Student: The surface this nanobody covers is a patch of helices and neighbouring loops on a PadR-like transcriptional regulator from Halobacteria.

The target sequence is: MATTDRSAPQNASELTAFQRDLLFIIADVGPEKGLGIKDEIAEYYAKEINHGRLYPNLNTLVEMGLVEKGSIDRRTNSYELTTRGTQLLTDRLEWQANQFDVDREE

The starting nanobody is: EVQLLESGGGEVQPGGSLRLSCAASGSTGSVLYESWYRQAPGKQREWVSTIDSEGFIDYAESVKGRFTISRDNAKNTLYLQMSSLRAEDTAVYYCARAVTVDGNLDDETEYWGQGTLVTVKP

Co-folded model of the target and the binder:
Amino acid sequence: MATTDRSAPQNASELTAFQRDLLFIIADVGPEKGLGIKDEIAEYYAKEINHGRLYPNLNTLVEMGLVEKGSIDRRTNSYELTTRGTQLLTDRLEWQANQFDVDREE
Amino acid sequence: EVQLLESGGGEVQPGGSLRLSCAASGSTGSVLYESWYRQAPGKQREWVSTIDSEGFIDYAESVKGRFTISRDNAKNTLYLQMSSLRAEDTAVYYCARAVTVDGNLDDETEYWGQGTLVTVKP
């Protein structure tokens, strides 16, 4: 795999909507295998998600340094947020809270 | 072990067309999906298109309607037909193939080619 010239994305605006949704799913259920993540996001979207859509996006998130690909029992790939992935989501939630004042009592 | 070799890159004028090929050799597991990616100078590698073993095809929005992914199973070759090329399409294009081990969809491994350069001249 070729080394990229850029580090990980600086914020969530550099991700597709599907990638953002995947990060939140992984934050909730990770470490989790790909088929488990597929089931969760399919439930959220209320439709089946093809493995040809799922896995390239998971691997892109791994390449970006937002997700860590590991293994369960040496024969099952697992996915979990990195510290950077967690920070990106935290920053995104704060940005959204500033844009949409759901929890403020001011 | 799977080895992938891209070809078909080159220089083209804006609005032109190219067809990229990715010939696979070697054998391991069952194919789960095959993809094209590209990396422009100074940018992150970006996903372009995927075709999976069930026939599902998807494209990045930036190329939808201009690029067509296909495969020839008899030749074990993946293609990317690119048309209406723009300067923004200039990049090294990579193919990737994901295979499963022992039929386990959660034990996939991705193999990558070394890339082929596409240059769209201004």
């Amino acid at each position: 795999m070729a080394t990229t010239d850029r580090s990980a994305p600086q914020n969530a605006s550099e991700l597709t909507a599907f990638q953002r949704d995947l990060l939140f799913i992984i934050a909730d259920v990770g470490p989790e295998k790909g088929l488990g993540i597929k089931d969760e996001i399919a439930e959220y979207y209320a439709k089946e998600i093809n493995h040809g859509r799922l896995y390239p996006n998971l691997n892109t998130l791994v390449e970006m340094g937002l997700v860590e690909k590991g293994s369960i029992d040496r024969r099952t790939n697992s996915y979990e947020l990195t510290t950077r992935g967690t920070q990106l989501l935290t920053d995104r939630l704060e940005w959204q809270a500033n844009q949409f004042d759901v929890d403020r009592e001011e | 072990e799977v080895q992938l070799l891209e070809s078909g890159g080159g220089e083209v004028q804006p609005g032109g067309s190219l067809r990229l090929s990715c010939a696979a050799s070697g054998s391991t597991g069952s194919v789960l999906y095959e993809s094209w990616y590209r990396q422009a100078p100074g940018k992150q590698r970006e996903w372009v298109s995927t075709i999976d073993s069930e026939g599902f095809i998807d494209y990045a929005e930036s190329v939808k309607g201009r690029f067509t992914i296909s495969r020839d199973n008899a030749k074990n070759t993946l293609y990317l037909q690119m048309s209406s090329l723009r300067a923004e399409d200039t990049a090294v294009y990579y193919c990737a193939r994901a295979v499963t081990v022992d039929g386990n969809l959660d034990d996939e491994t991705e193999y990558w080619g070394q890339g082929t350069l596409v240059t769209v001249k201004p």

Tutor: Every structure and binding effect here is a computational prediction, with no experimental measurement behind it. Numbering runs sequentially along each chain, without an antibody scheme. Each candidate is compared with the reference, meaning the best design so far.

Student: If F56L in CDR2 were the only difference from the starting design, would binding remain the same?

Tutor: No, it is predicted to decrease greatly. The binder's F56 rests against target N50, G52 and R53, whereas with leucine no reliable complex emerges. Leucine is also hydrophobic, so the ring's size or flatness may be what matters.

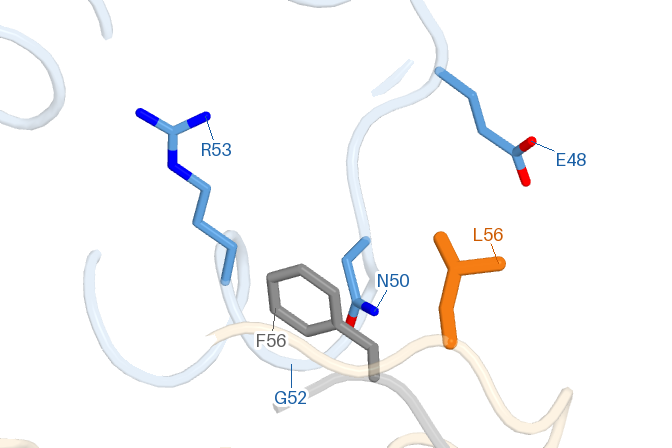
F56L near target E48, N50, G52 and R53, with the old side chain gray, the new one orange and target residues blue. In every panel, a dashed line is a polar contact in that particular model; only those that persist from model to model count as bonds in the text.

Student: How would you characterise the impact of Y33F, in CDR1, on the bound state?

Tutor: Its predicted stability is about the same, so the reference stays. The tyrosine touches target Y55 and P56 and hydrogen-bonds to N59. Phenylalanine, lacking the hydroxyl, keeps only Y55, while binder E108 gains a hydrogen bond to target N77. The losses and the gain may cancel.

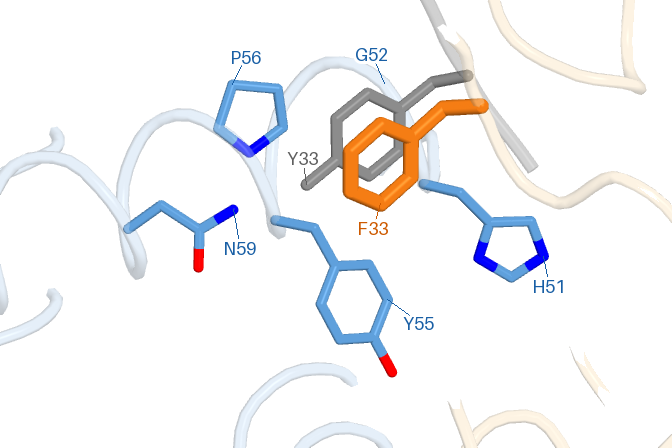
Y33F beside target H51, G52, Y55, P56 and N59.

Student: Rate D106T, in CDR3, as positive, negative or null for affinity.

Tutor: Negative, by the prediction. The aspartate nestles among target K33, L35 and T76, hydrogen-bonding to Y55 and the backbone of G34 and L35, while its own backbone bonds to target N77. The threonine candidate cannot be placed with confidence, perhaps because a neutral, branched side chain cannot reproduce the carboxylate's bonds.

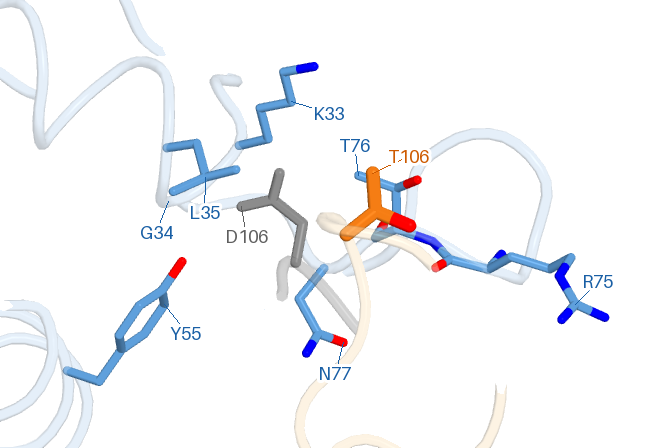
D106T among target K33, G34, L35, Y55, T76 and N77.

Student: With D52E in CDR2 as the only change, would binding remain the same?

Tutor: No, it is predicted to increase greatly, and this candidate becomes the reference. The aspartate lies against target H51 and G52. Glutamate, one carbon longer, lies against N50 and H51 and hydrogen-bonds to both the side chain and backbone of H51, plausibly thanks to its reach.

The nanobody also shifts. Binder Y33 gains contact with target H51 and G52, and framework Y37 bonds to the backbone of target G52. Binder Y33 loses its bond to target N59, binder R45 its salt bridge to target E63, and binder T50 its contact with target P56. The benefit may reflect this whole rearrangement.

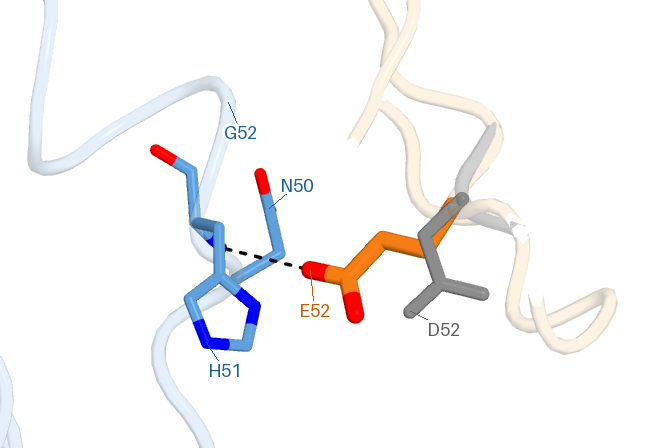
D52E beside target N50, H51 and G52.

Student: What does Y33L do to the bound state of this new reference?

Tutor: It is strongly destabilised in the model. The binder's ring now spans target H51, G52, Y55 and P56, and leucine leaves the docking uncertain. A smaller, branched side chain probably cannot cover that surface.

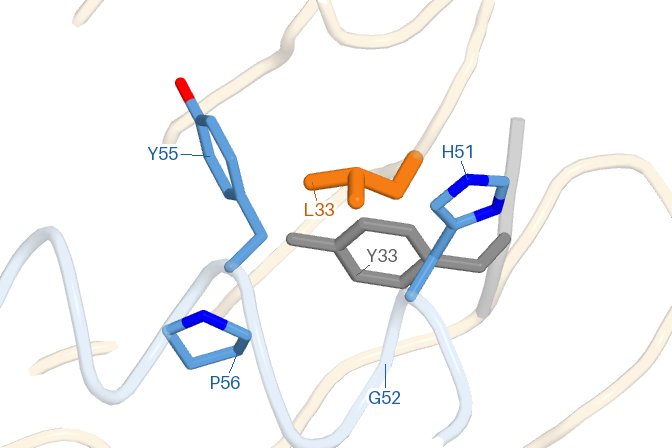
Y33L facing target H51, G52, Y55 and P56.

Student: Is D58S, in CDR2, positive, negative or null for affinity?

Tutor: Strongly negative, as computed. Binder D58 hydrogen-bonds to target N50, and with serine there is no dependable binding mode. Serine can form hydrogen bonds too, but may lack the necessary reach or charge.

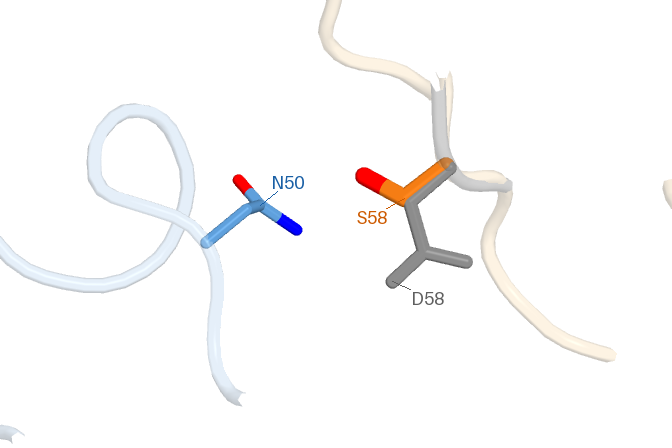
D58S next to target N50.

Student: Would binding stay the same with T50I alone, also in CDR2?

Tutor: No, it is expected to fall sharply. The threonine hydrogen-bonds to target N50 and fits against N50 and G52. Isoleucine yields no convincing complex. It keeps the branching but removes the hydroxyl and adds bulk, and either could be responsible.

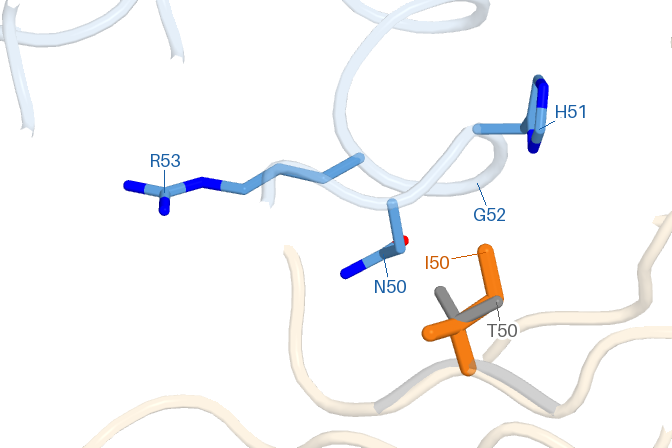
T50I beside target N50, H51, G52 and R53.

Student: How does D58Q affect the bound state?

Tutor: The prediction is severe destabilisation. The aspartate's bond to target N50 gives way to an interface too uncertain to read. Glutamine is polar but longer and neutral, which suggests that polarity alone is insufficient.

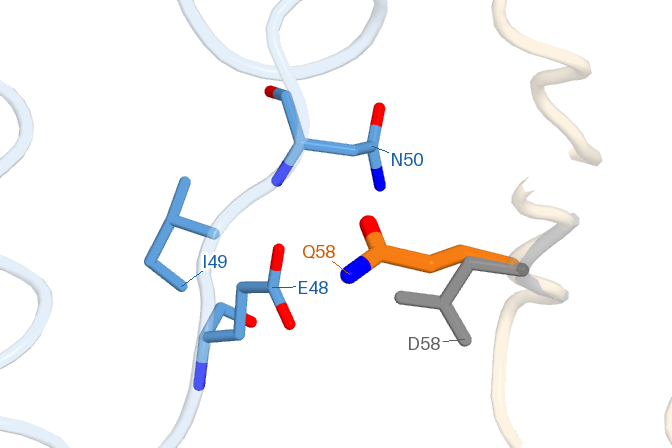
D58Q near target E48, I49 and N50.

Student: How would you rate D58L for affinity?

Tutor: Very negative, the model says, and it finds no trustworthy placement. Leucine roughly resembles aspartate in shape, but its side chain cannot hydrogen-bond to target N50, so shape alone seems insufficient too.

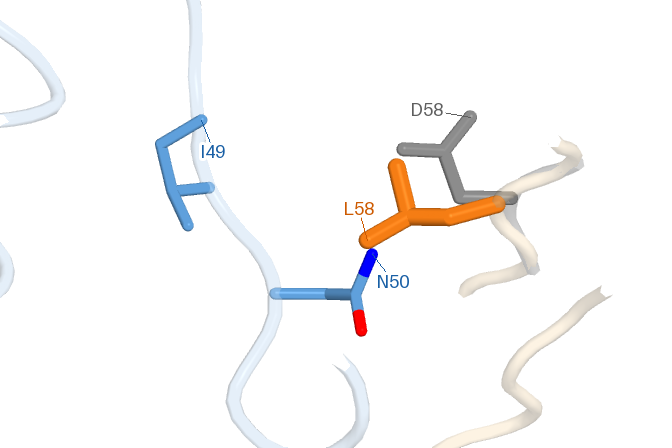
D58L near target I49 and N50.

Student: If E110D in CDR3 were the only difference, would binding hold steady?

Tutor: No, predicted binding drops steeply. The glutamate touches target P56 and hydrogen-bonds to N59, while the shorter aspartate keeps only the bond. Binder Q44 gains contact with target M64, but binder L105 loses its backbone bond to target Y55, and binder D106 its contact with target L35. Since the charge is unchanged, length appears to matter.

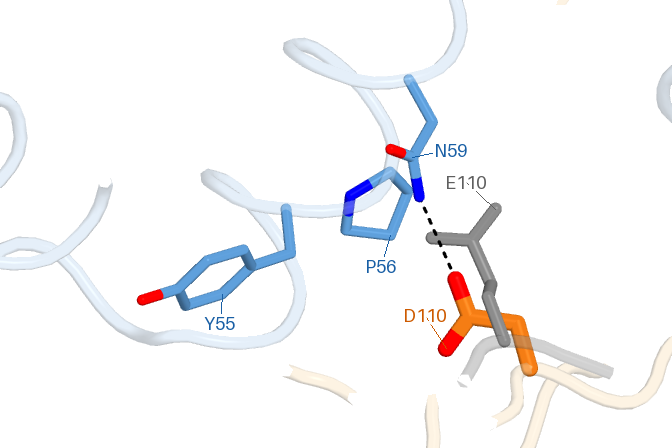
E110D alongside target Y55, P56 and N59.

Student: What is the impact of D58F on the bound state?

Tutor: It is heavily destabilised in the prediction, with no well-defined arrangement. Phenylalanine replaces the carboxylate that bonds to target N50 with a large nonpolar ring, and the added surface apparently cannot compensate.

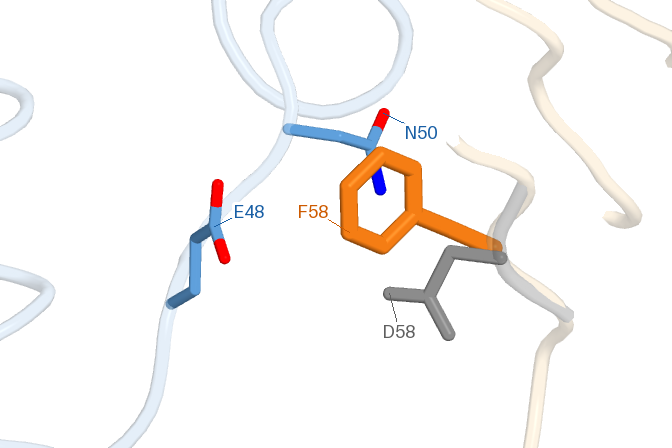
D58F close to target E48 and N50.

Student: Positive, negative or null for affinity: E110W?

Tutor: Strongly negative, as modelled. Tryptophan leans on target P56 and N59 but lacks the glutamate's hydrogen bond to N59. Binder E52 also loses contact with target N50, and binder L105 its backbone bond to target Y55. Taken with E110D, this suggests the position needs packing and hydrogen bonding together.

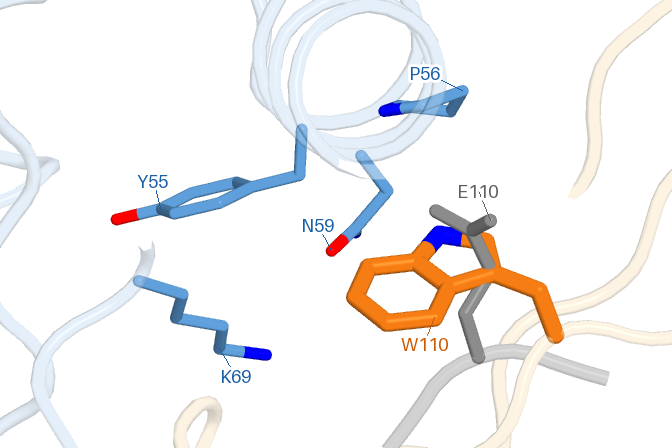
E110W alongside target Y55, P56, N59 and K69.

Student: Would F56L leave binding the same now that the reference carries D52E?

Tutor: No, a large decrease is predicted again. In this orientation the phenylalanine meets target E48 and N50, while leucine only grazes N50. The ring seems useful in both orientations.

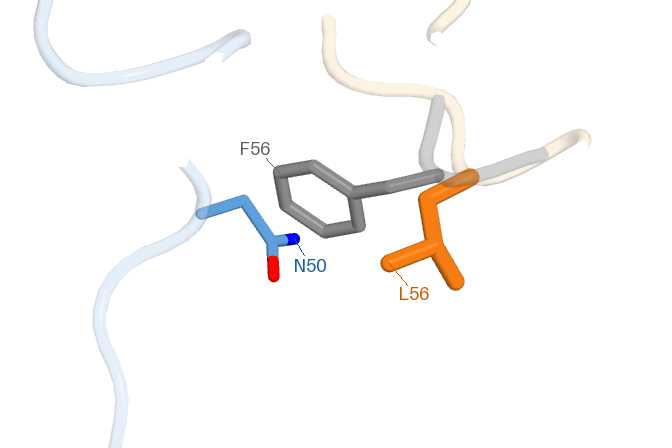
F56L, in the D52E background, beside target N50.

Student: How would you describe the bound state after E52N?

Tutor: Far less stable, by the computation. The glutamate touches target N50 and bonds to the side chain and backbone of H51, whereas asparagine gives no credible docking. It is about as short as the original aspartate, which supports the idea that reach matters, though it also removes the charge.

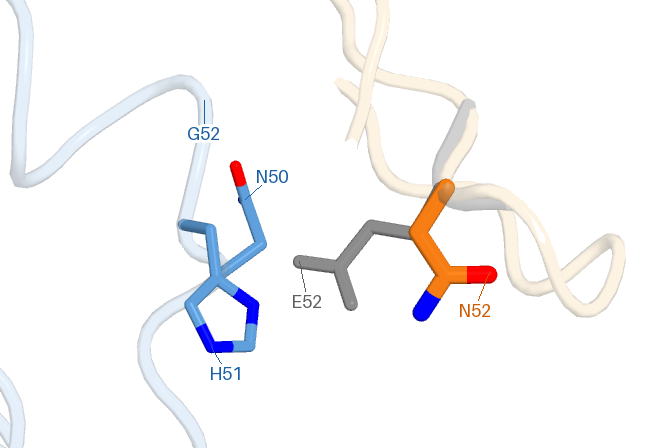
E52N beside target N50, H51 and G52.

Student: What rating does F56E get for affinity?

Tutor: A strongly negative prediction, with the binder's position left unresolved. The ring that meets target E48 and N50 becomes a flexible acid, which loses the flat surface and may be repelled by E48.

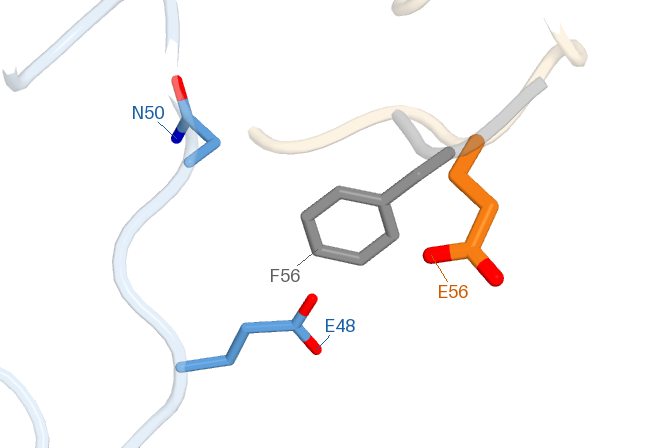
F56E facing target E48 and N50.

Student: If only D102W, in CDR3, were changed, would binding be the same?

Tutor: No, it is expected to weaken greatly, and no reliable complex is found. Binder D102 forms a salt bridge with target R75 in the starting design but has no consistent partner in the current reference, so the contacts do not explain this result.

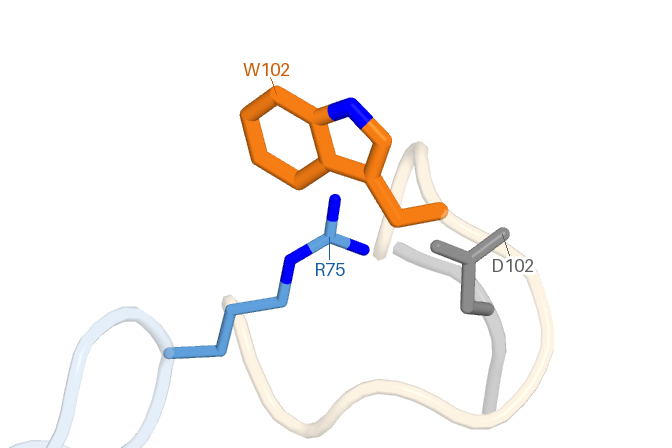
D102W with target R75.

Student: How does the bound state respond to F56H?

Tutor: It is predicted to be destabilised, though less than with leucine or glutamate. Histidine keeps the contact with target N50 and adds a hydrogen bond to it, but loses E48, and the nanobody moves. Binder Q44 reaches target M64 and bonds to the backbone of S7, and binder W47 meets target P56. However, binder Y33 leaves target H51, and binder Y37 loses its bonds to the backbone of target G52 and R53. A smaller, polar ring may be only a partial substitute.

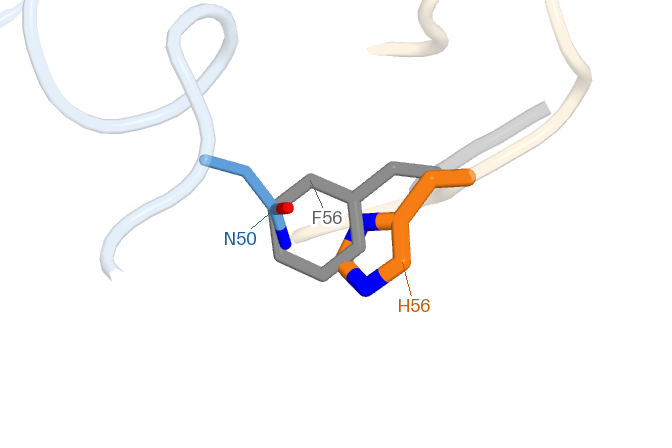
F56H next to target N50.

Student: Rate T50E for affinity.

Tutor: Very negative, according to the model. The threonine's bond to target N50 and its fit against G52 give way to an uncertain interface. Isoleucine and glutamate differ chemically but are both larger than threonine, so space may be tight here.

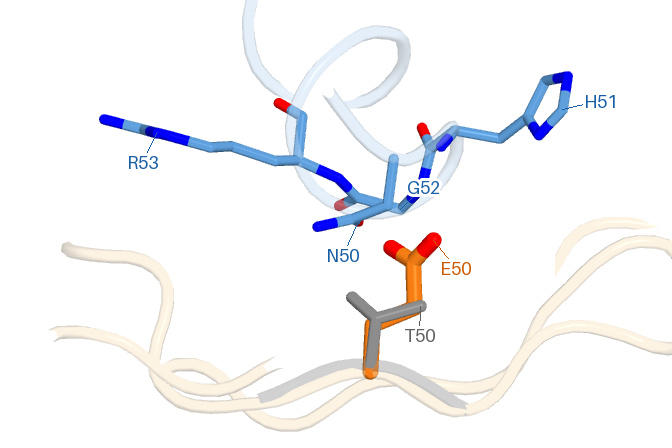
T50E beside target N50, H51, G52 and R53.

Student: If Y33F were the only difference from the D52E reference, would binding remain the same?

Tutor: No, it is predicted to increase, and this candidate becomes the reference. Both rings cover target H51, G52, Y55 and P56, so the contacts alone do not explain the gain. One possibility is that the tyrosine, having lost its bond to target N59 after D52E, now buries an unpaired hydroxyl. That would fit the same change being neutral earlier.

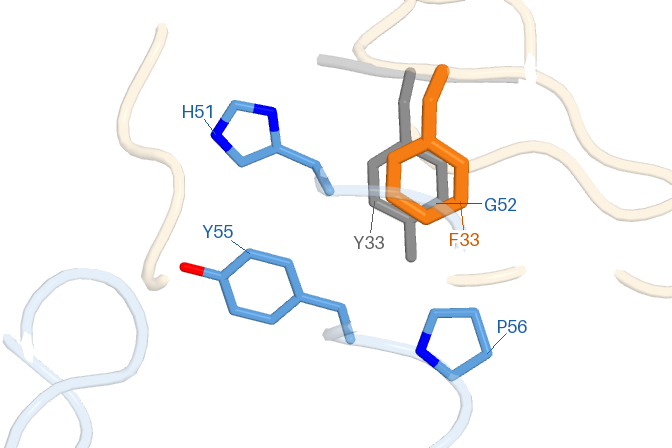
Y33F, in the D52E background, facing target H51, G52, Y55 and P56.

Student: Which design is best overall?

Tutor: Y33F+D52E, which is predicted to bind far better than the start and has a confidently modelled interface.

Its sequence is: EVQLLESGGGEVQPGGSLRLSCAASGSTGSVLFESWYRQAPGKQREWVSTIESEGFIDYAESVKGRFTISRDNAKNTLYLQMSSLRAEDTAVYYCARAVTVDGNLDDETEYWGQGTLVTVKP

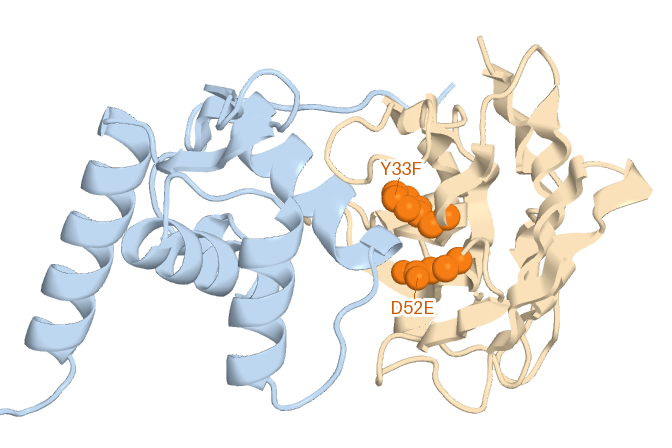
The whole complex, with the target pale blue, the binder pale orange and the Y33F+D52E side chains as orange spheres.

Student: So what does this target want from a binder?

Tutor: Around target N50 and H51, the predictions favor precisely sized polar groups on the binder: glutamate at 52 to reach H51, with threonine at 50 and aspartate at 58 to bond to N50. They favor phenylalanine at binder 56 beside target N50 and, given glutamate at 52, at binder 33 across target H51, G52, Y55 and P56. Framework Y37 supports this patch by bonding to the target backbone.

In CDR3, they favor aspartate at 106 for target Y55 and the G34 backbone, and glutamate at 110 to span target P56 and N59. They argue against replacing the rings with leucine, enlarging binder 50, putting tryptophan at 102 or exchanging these acids, even for close relatives. A single carbon of side-chain length can greatly alter predicted binding here.